# Designing a minibinder for a DUF2283 domain-containing protein

The target is a DUF2283 domain-containing protein from the Terrabacteria group.

Target sequence: MNITIQADKDNDQLYILFRENKELAGIAAETKKLADNLYLDVDSEGRLVGIEIWQASKTLGASIEDIGLDSLVGVAEAAKLFGVKKPNFIRDYVGKEDFPKPVAALASGRIWRLKDLEEYKAHSAKQSA

Starting binder: KSIIFSFEYENDDGEYSQAEKIRQLIEFFKALFKEMGGNSKYKRAYQSLIKVLEKILKLIEKQ

In silico complex, binder last:
């Protein structure tokens, strides 16, 4: 299952999307209001496919930029950044002493700051040039 | 412009109920908050998001 968190700064909205297998998030049949500014998106079988938080800064009591200022990536997204397949990324990058440490090592996998990986990639490119 | 954050939940032996999806999301943010420490500028935002998700879970389980 893939979980995507999307902050829309222009509309002050936070979306949390659930994708099972190869199905895309957004195949919603119904949006249910739970409370002010809190909605659930469900498919035709009643499965949760999304959470919507409207007026997110007010609802959270914090800026939504503070959730996503440093974008976070999992192993699959990190492997794409380095242009390799997931098994090769784990073998060739994750084990190296100079590779950025994850900000979290969860049961769901390792999570990095995107910025840390981009800096590593840029630094490695300079050394090769 | 949207900020996108994605991760895969790899214990995928079947379908997830609404409550199970939200519990996994809560556990994810709790673990992330613990790993990033108390000095993170994200601390307040993550604590508030966890609290909102716990409210959603309670409302779903009431149905």
């Amino acid at each position: 299952m893939n979980i995507t968190i999307q902050a829309d700064k222009d509309n002050d909205q936070l979306y949390i999307l659930f994708r099972e297998n190869k199905e895309l998030a957004g195949i919603a049949a119904e949006t249910k209001k739970l409370a002010d500014n809190l909605y659930l998106d469900v498919d035709s079988e009643g499965r949760l496919v999304g959470i919507e938080i409207w007026q997110a800064s007010k609802t959270l009591g914090a800026s939504i930029e503070d959730i996503g200022l440093d974008s976070l990536v999992g192993v699959a997204e990190a492997a794409k950044l380095f242009g390799v397949k997931k098994p090769n990324f784990i073998r060739d990058y994750v084990g190296k002493e100079d590779f950025p440490k994850p900000v979290a090592a969860l049961a769901s996998g390792r999570i990095w700051r995107l910025k840390d990986l981009e800096e590593y990639k840029a630094h490695s490119a300079k050394q090769s040039a | 412009k949207s900020i996108i954050f994605s991760f895969e939940y790899e214990n995928d032996d079947g379908e997830y109920s609404q409550a199970e999806k939200i519990r996994q999301l809560i556990e994810f943010f709790k673990a992330l908050f613990k790993e990033m420490g108390g000095n993170s500028k994200y601390k307040r935002a993550y604590q508030s998001l966890i609290k909102v998700l716990e409210k959603i879970l309670k409302l779903i389980e009431k149905q």

All structures and binding outcomes here are computed predictions, not measurements.

## Trial 1: Ile4 to Gln, Glu10 to Asp

Q: In the starting binder, the initial reference, strand residue Ile4 grazes target Thr4 and Ile5, and loop residue Glu10 grazes target Ser108. How do these changes affect predicted binding?

A: Neutral. Gln4 hydrogen-bonds to target Gln6, but binder Ser2 loses its own bond there, so the trade probably evens out. Asp10 stays peripheral.

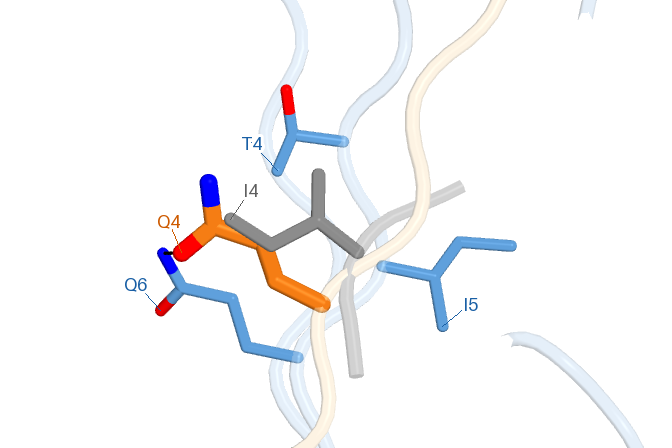
Ile4 to Gln near target Thr4, Ile5 and Gln6, with the old side chain gray, the new one orange and target residues blue. Dashes in these pictures mark polar contacts in a single prediction; the discussion ignores those that don't recur across predictions.

## Trial 2: Phe5 to Met

Q: Binder Phe5 pairs its backbone with target Ile5 and rests against target Leu72 and Ile111. Does methionine hurt predicted binding?

A: No, it is essentially neutral. Met5 keeps the pairing and contacts target Ile5 and Leu72. A long, flexible hydrophobic chain apparently substitutes for the ring.

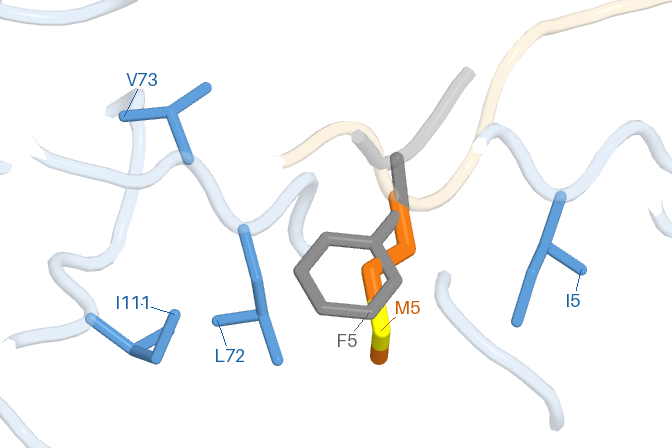
Phe5 to Met among target Ile5, Leu72 and Ile111.

## Trial 3: Ser6 to Gly, Lys21 to Tyr, Ile22 to Lys

Q: Binder Ser6 hydrogen-bonds to target Thr4. In the first helix, Lys21 bonds to target Glu20 and the Leu48 backbone, while Ile22 contacts target Leu48 and Ile51. Is this variant predicted to outperform the reference?

A: No, it underperforms. Gly6 and Lys22 hardly reach the target, and Tyr21 lies against target Met1 and Arg19 without the salt bridge. Lost charge pairing, lost hydrophobic contact and a floppier strand could all contribute.

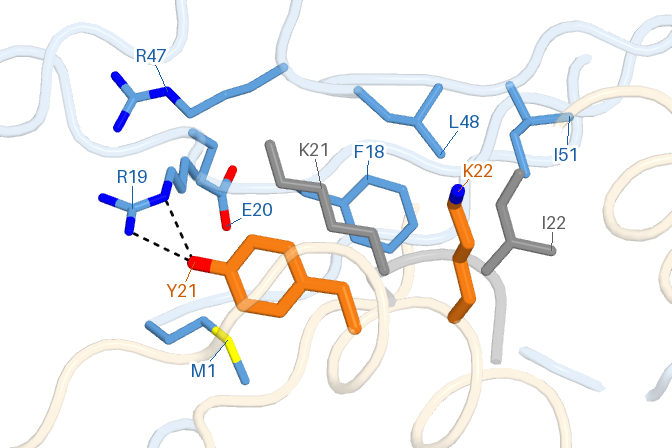
Lys21 to Tyr and Ile22 to Lys near target Met1, Glu20, Leu48 and Ile51.

## Trial 4: Leu25 to Ala

Q: Binder Leu25, in the first helix, rests on target Ile16. Is alanine a predicted downgrade?

A: No, essentially a lateral move. Ala25 touches target Phe18 instead, suggesting that this hydrophobic spot does not demand bulk.

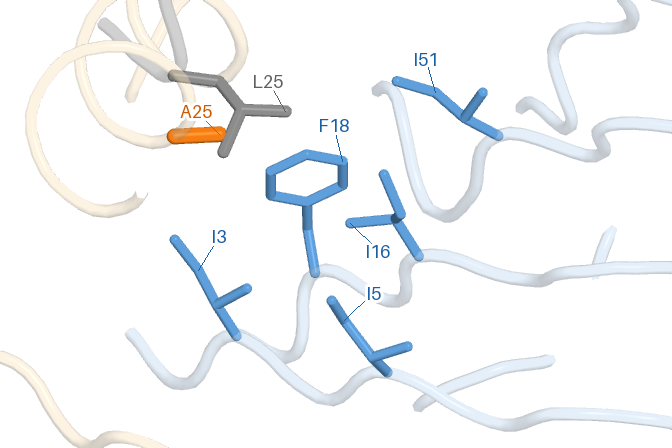
Leu25 to Ala near target Ile16 and Phe18.

## Trial 5: Lys1 to Gln, Tyr42 to Lys

Q: Binder Lys1 brushes target Ala7, Lys9 and Asp10. Tyr42, in the second helix, lies against target Asp66 and Ile67. Is it correct that this variant outperforms the reference in predicted binding?

A: Correct, and it becomes the reference. Gln1 contacts target Asp8, Lys42 hydrogen-bonds to the target's Gly68 backbone, and strand pairing rearranges. Lysine may suit this acidic target loop, though neither change is tested alone.

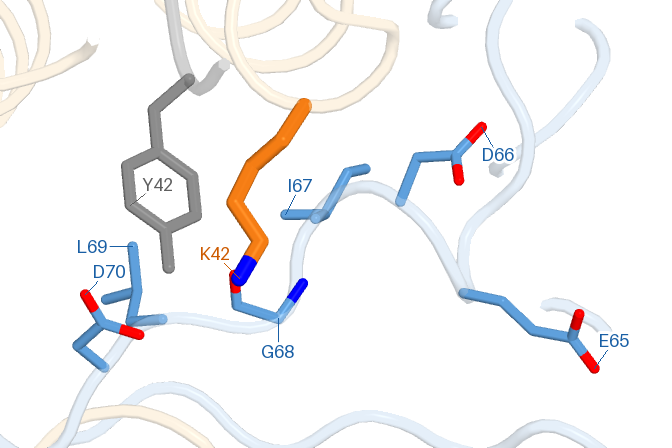
Tyr42 to Lys beside target Asp66, Ile67 and Gly68.

## Trial 6: Ser6 to Tyr, Tyr16 to Arg, Leu25 to Phe

Q: Binder Ser6 now hydrogen-bonds to target Asn2, loop residue Tyr16 covers target Met1, and Leu25 meets target Ile16. What is the predicted effect on binding?

A: Negative. Tyr6 bonds to target Glu77 and Phe25 reaches further across the target's hydrophobic strands, but Arg16 leaves target Met1. That loss, or crowding by the new rings, may outweigh the added contacts.

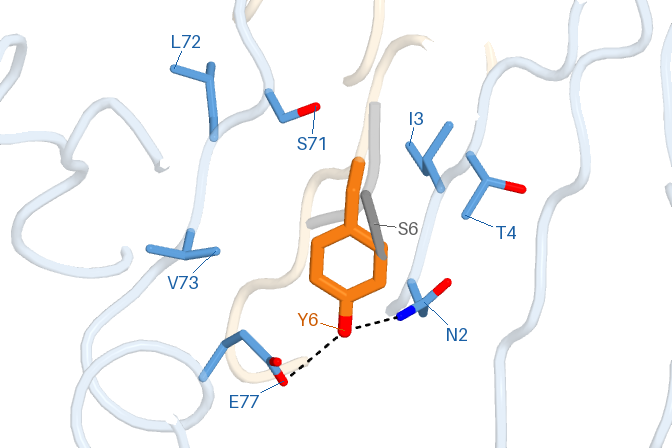
Ser6 to Tyr near target Asn2, Thr4, Leu72 and Glu77.

## Trial 7: Glu27 to Leu, Glu35 to Asp

Q: Along the binder's first helix, Glu27 rests on target Leu106 and Glu35 on target Val103. Do these changes hurt predicted binding?

A: Yes, it suffers. Leu27 only skims target Leu106, while Asp35 trades target Val103 for a salt bridge with target Arg113. The bridge may not repay the lost packing, and aspartate is also a poorer helix former.

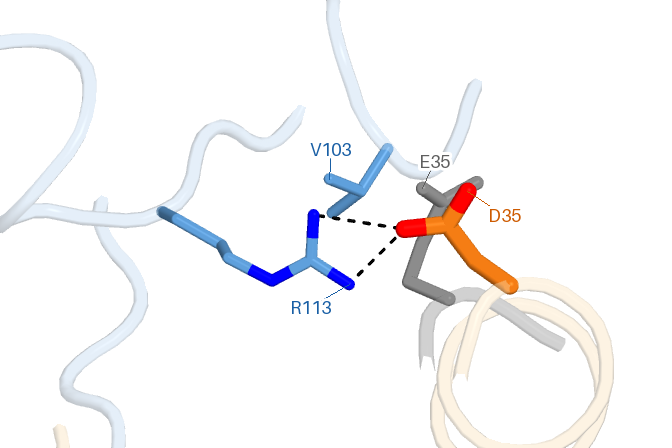
Glu35 to Asp near target Val103 and Arg113.

## Trial 8: Ser2 to Glu, Leu59 to Met

Q: Binder Ser2 pairs its backbone with target Ala7, and Leu59, in the second helix, contacts target Leu34. Is this variant predicted to outperform the reference?

A: No, they perform alike. Both contacts survive, probably because the first uses only backbone atoms and methionine keeps the second hydrophobic.

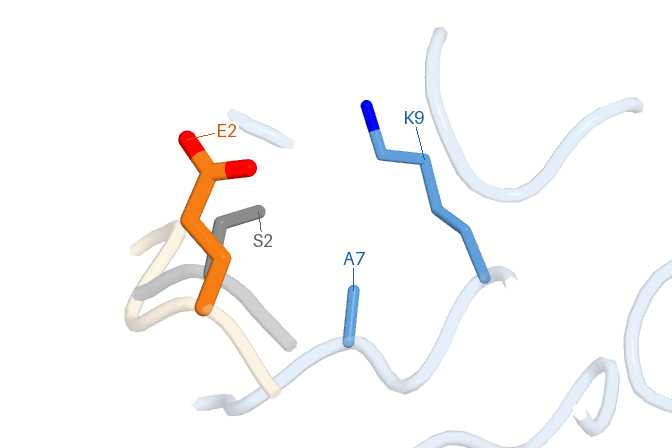
Ser2 to Glu near target Ala7 and Lys9.

## Trial 9: Ile56 to Leu

Q: Binder Ile56, in the second helix, sits against target Leu34 and Leu38. Should leucine count as a predicted downgrade?

A: No, it is a sideways step. Leu56 contacts target Leu34, Leu40 and Ile51, while binder Ile22 loses target Ile51. Hydrophobic packing seems merely redistributed.

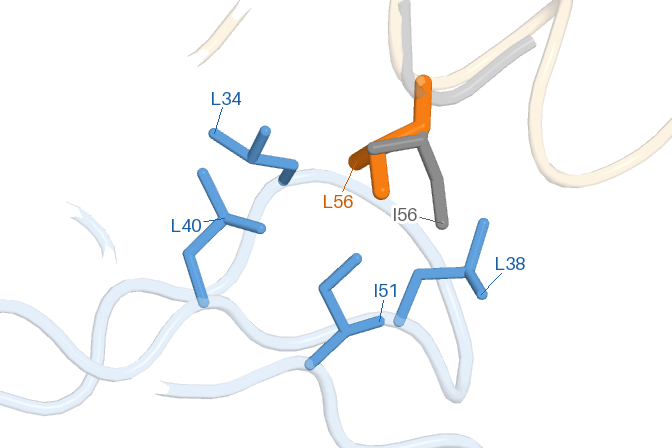
Ile56 to Leu among target Leu34, Leu38, Leu40 and Ile51.

## Trial 10: Glu35 to Thr

Q: Binder Glu35 leans on target Val103. Is it correct that threonine improves predicted binding?

A: Incorrect; performance is on par. Thr35 scarcely reaches target Val103, so that contact looks dispensable and is unlikely to explain trial 7 alone.

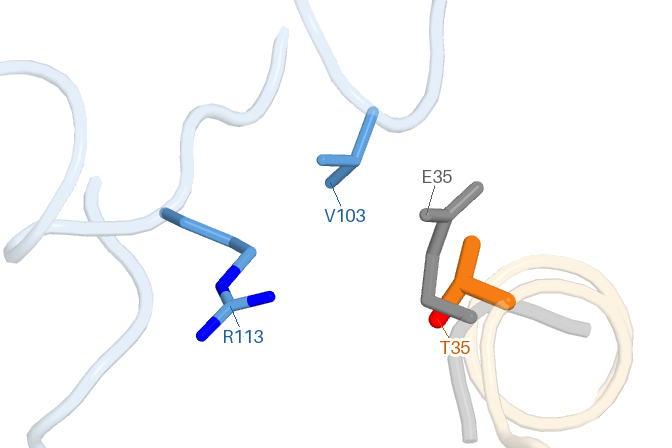
Glu35 to Thr near target Val103 and Arg113.

## Trial 11: Gln1 to Met, Glu35 to Asp, Leu59 to Ile

Q: Binder Gln1, Glu35 and Leu59 touch target Asp8, Val103 and Leu34, respectively. What is the predicted effect of changing all three?

A: Negative. Those contacts persist and Met1 adds target Gln6 and Tyr15, so the local contacts do not explain the decline. Asp35, shared with trial 7, is a suspect but is never isolated.

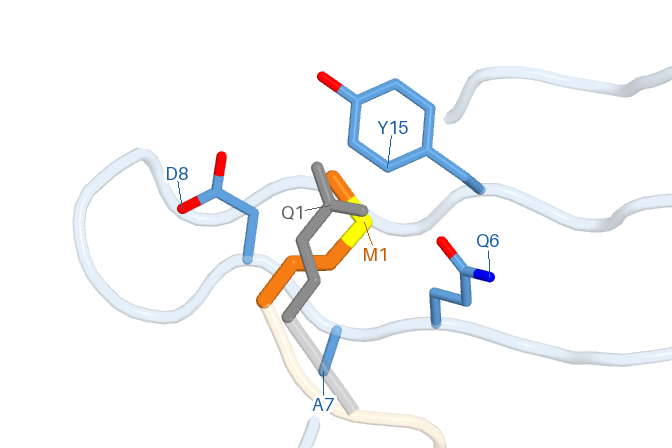
Gln1 to Met near target Gln6, Asp8 and Tyr15.

## Trial 12: Phe7 to Tyr

Q: Binder Phe7 pairs its backbone with target Ile3 and nestles against target Gly74, Ser108 and Ile111. Does adding a hydroxyl hurt predicted binding?

A: No, it helps, and Tyr7 joins the reference. The ring keeps its packing and gains a hydrogen bond to target Ser108. Binder Glu8 and Glu10 also engage target Lys86, and binder Glu27 bonds to the target's Ala107 backbone. The hydroxyl probably anchors the ring at this partly polar site.

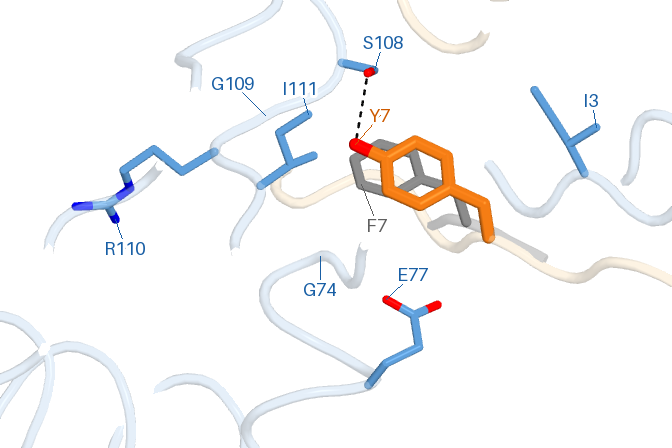
Phe7 to Tyr among target Gly74, Ser108 and Ile111.

## Trial 13: Phe5 to Leu, Ser6 to Asp

Q: Binder Phe5 now contacts target Ile3, Ile5 and Asp70, while Ser6 only brushes target Asn2, Thr4 and nearby residues. Is this variant predicted to outperform the reference?

A: No, it falls short. Asp6 hydrogen-bonds to target Asn2 and Thr4, but Leu5 packs against target Ile5 alone. Leucine may lack the reach of phenylalanine or methionine.

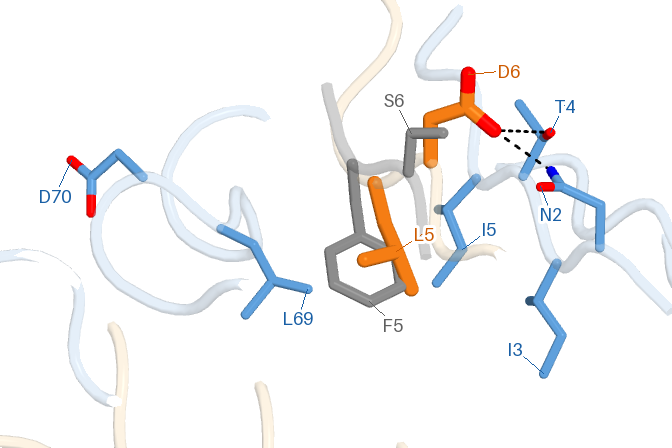
Phe5 to Leu and Ser6 to Asp near target Asn2, Ile3, Thr4 and Ile5.

## Trial 14: Ser2 to Asn, Glu27 to Met

Q: Binder Ser2 pairs with target Ala7. Glu27 rests on target Leu106 and bonds to the target's Ala107 backbone. Is this variant a predicted downgrade?

A: Yes, a downgrade. Asn2 keeps the pairing, but Met27 loses the bond and most of the packing. Together with trial 7, this hints that position 27 prefers glutamate to a hydrophobic side chain.

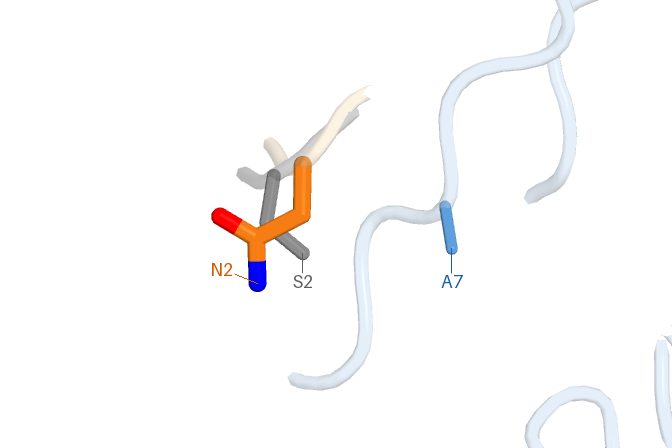
Ser2 to Asn beside target Ala7.

## Trial 15: Ile4 to Thr, Asp12 to Lys

Q: Binder Ile4 now pairs with target Ile5 and also contacts target Ala7, Ile67 and Gly68. Loop residue Asp12 bonds to the target's Met1 backbone. Is it correct that this variant beats the reference in predicted binding?

A: Incorrect; it underperforms by a wide margin. Thr4 touches only target Thr4, Lys12 finds no lasting partner, and binder Ser2 unpairs from target Ala7. Reversing the charge near the target's amino terminus may unseat the strand.

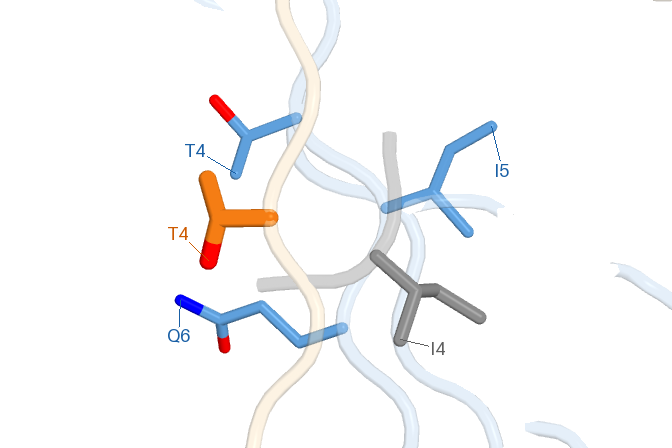
Ile4 to Thr near target Thr4, Ile5 and Gln6, with the old binder overlaid on the new pose.

## Trial 16: Phe5 to Leu, Tyr9 to Glu

Q: Binder Phe5 contacts target Ile3, Ile5 and Asp70, and loop residue Tyr9 lies against target Met1, Ile3 and Ser108. What is the predicted effect on binding?

A: Strongly negative. Both positions keep their backbone pairing, but Leu5 contacts only target Ile5 and Leu72, and Glu9 loses the ring's packing. The drop exceeds that of trial 13, which also carries Leu5, suggesting that Tyr9 matters.

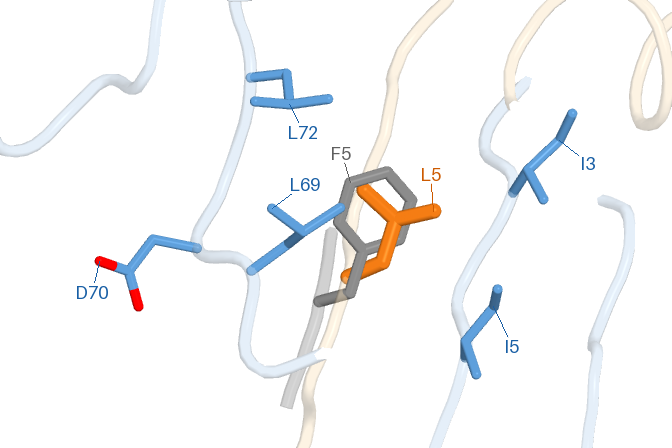
Phe5 to Leu near target Ile3, Ile5 and Leu72.

## Trial 17: Ile4 to Thr

Q: Binder Ile4 sits against target Ile5, Ala7, Ile67 and Gly68. Does threonine alone hurt predicted binding?

A: No, it makes little difference. Thr4 gives up that packing but pairs with target Ile5 and Leu69, perhaps because it too is branched and suits a strand. This points to Lys12, alone or in combination, as the problem in trial 15.

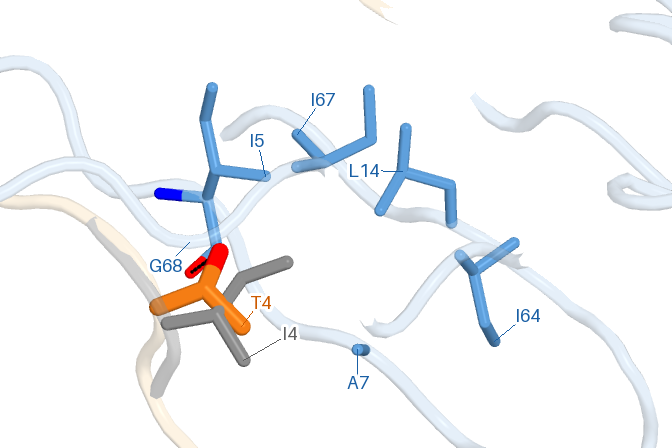
Ile4 to Thr near target Ile5, Ala7 and Ile67.

## Trial 18: Leu25 to Val, Ser48 to Tyr

Q: Binder Leu25 contacts target Ile3 and Ile16, and Ser48, in the second helix, bonds to the target's Leu60 backbone. Is this variant predicted to outperform the reference?

A: No, it does worse. Val25 keeps its contacts and adds target Phe18, while Tyr48 touches target Leu60 without the bond. Since alanine is tolerated at 25, the lost bond is a plausible cause, though valine also fits helices poorly.

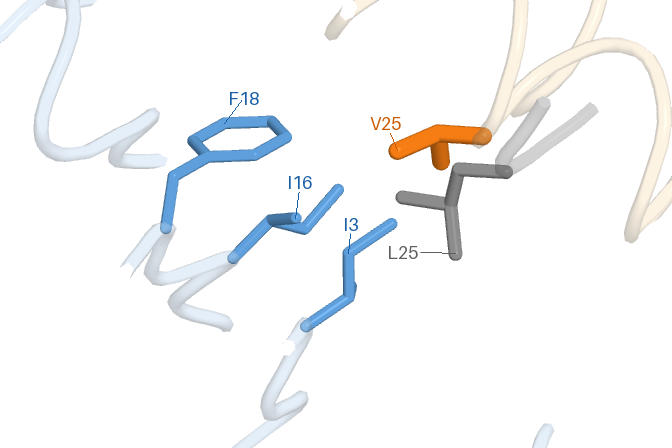
Leu25 to Val near target Ile3, Ile16 and Phe18.

## Trial 19: Ser6 to Asp, Asp13 to Lys, Ile60 to Val

Q: Binder Ser6 brushes target Asn2 and Thr4, loop residue Asp13 has no stable partner, and Ile60, in the second helix, contacts target Leu40. Is this variant a predicted downgrade?

A: No, an upgrade, and all three changes are kept. Asp6 hydrogen-bonds to target Thr4, Lys13 stays unpaired, and Val60 only grazes target Leu40. Binder Asn11 gains bonds to target Ala107 and Ser108. Similar bonds appear in trial 13 without an improvement, so the cause remains uncertain.

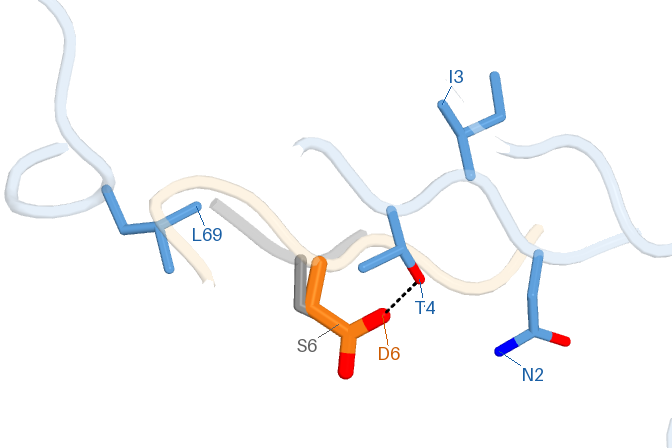
Ser6 to Asp near target Asn2 and Thr4.

## The resulting design

The best design comes from trial 19 and carries Gln1, Asp6, Tyr7, Lys13, Lys42 and Val60. It is predicted to bind far better than the starting binder, with a confidently modelled interface.

Final binder: QSIIFDYEYENDKGEYSQAEKIRQLIEFFKALFKEMGGNSKKKRAYQSLIKVLEKILKLVEKQ

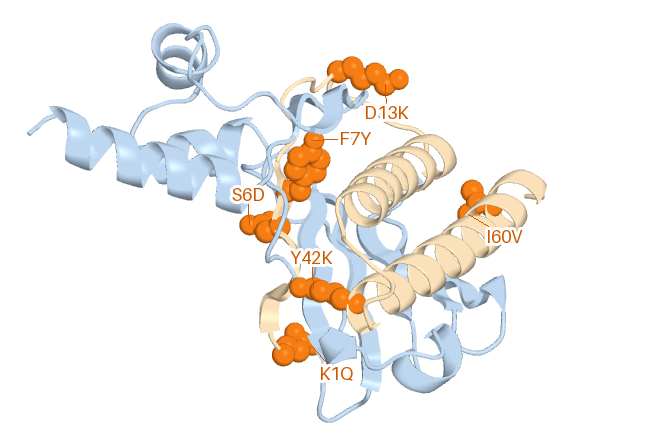
The final complex, with the target pale blue, the binder pale orange and changed side chains as orange spheres.

## What this target wants from a binder

The predictions favor a binder strand paired with the target's first strand, from Met1 to Ala7. Binder position 5 suits phenylalanine or methionine, and position 7 suits tyrosine, whose hydroxyl reaches target Ser108. In the following loop, Tyr9 and Asp12 appear to secure the target's amino terminus.

The binder's helices cover hydrophobic target surface through Ile22, Leu25, Phe28, Phe29, Leu32, Leu49, Val52, Ile56 and Leu59, several of them never varied. Polar anchors worth keeping are binder Lys21, opposite target Glu20, and binder Glu27 and Ser48, which bond to target backbone. Binder positions 2, 4, 25 and 56 tolerate some variation.

The predictions disfavor variants carrying Lys12 or Glu9 most strongly, and also those with Leu5, Asp35, Tyr48, a hydrophobic residue at 27, or Tyr21 with Lys22. Each is tested only alongside other changes, so these cautions are inferences.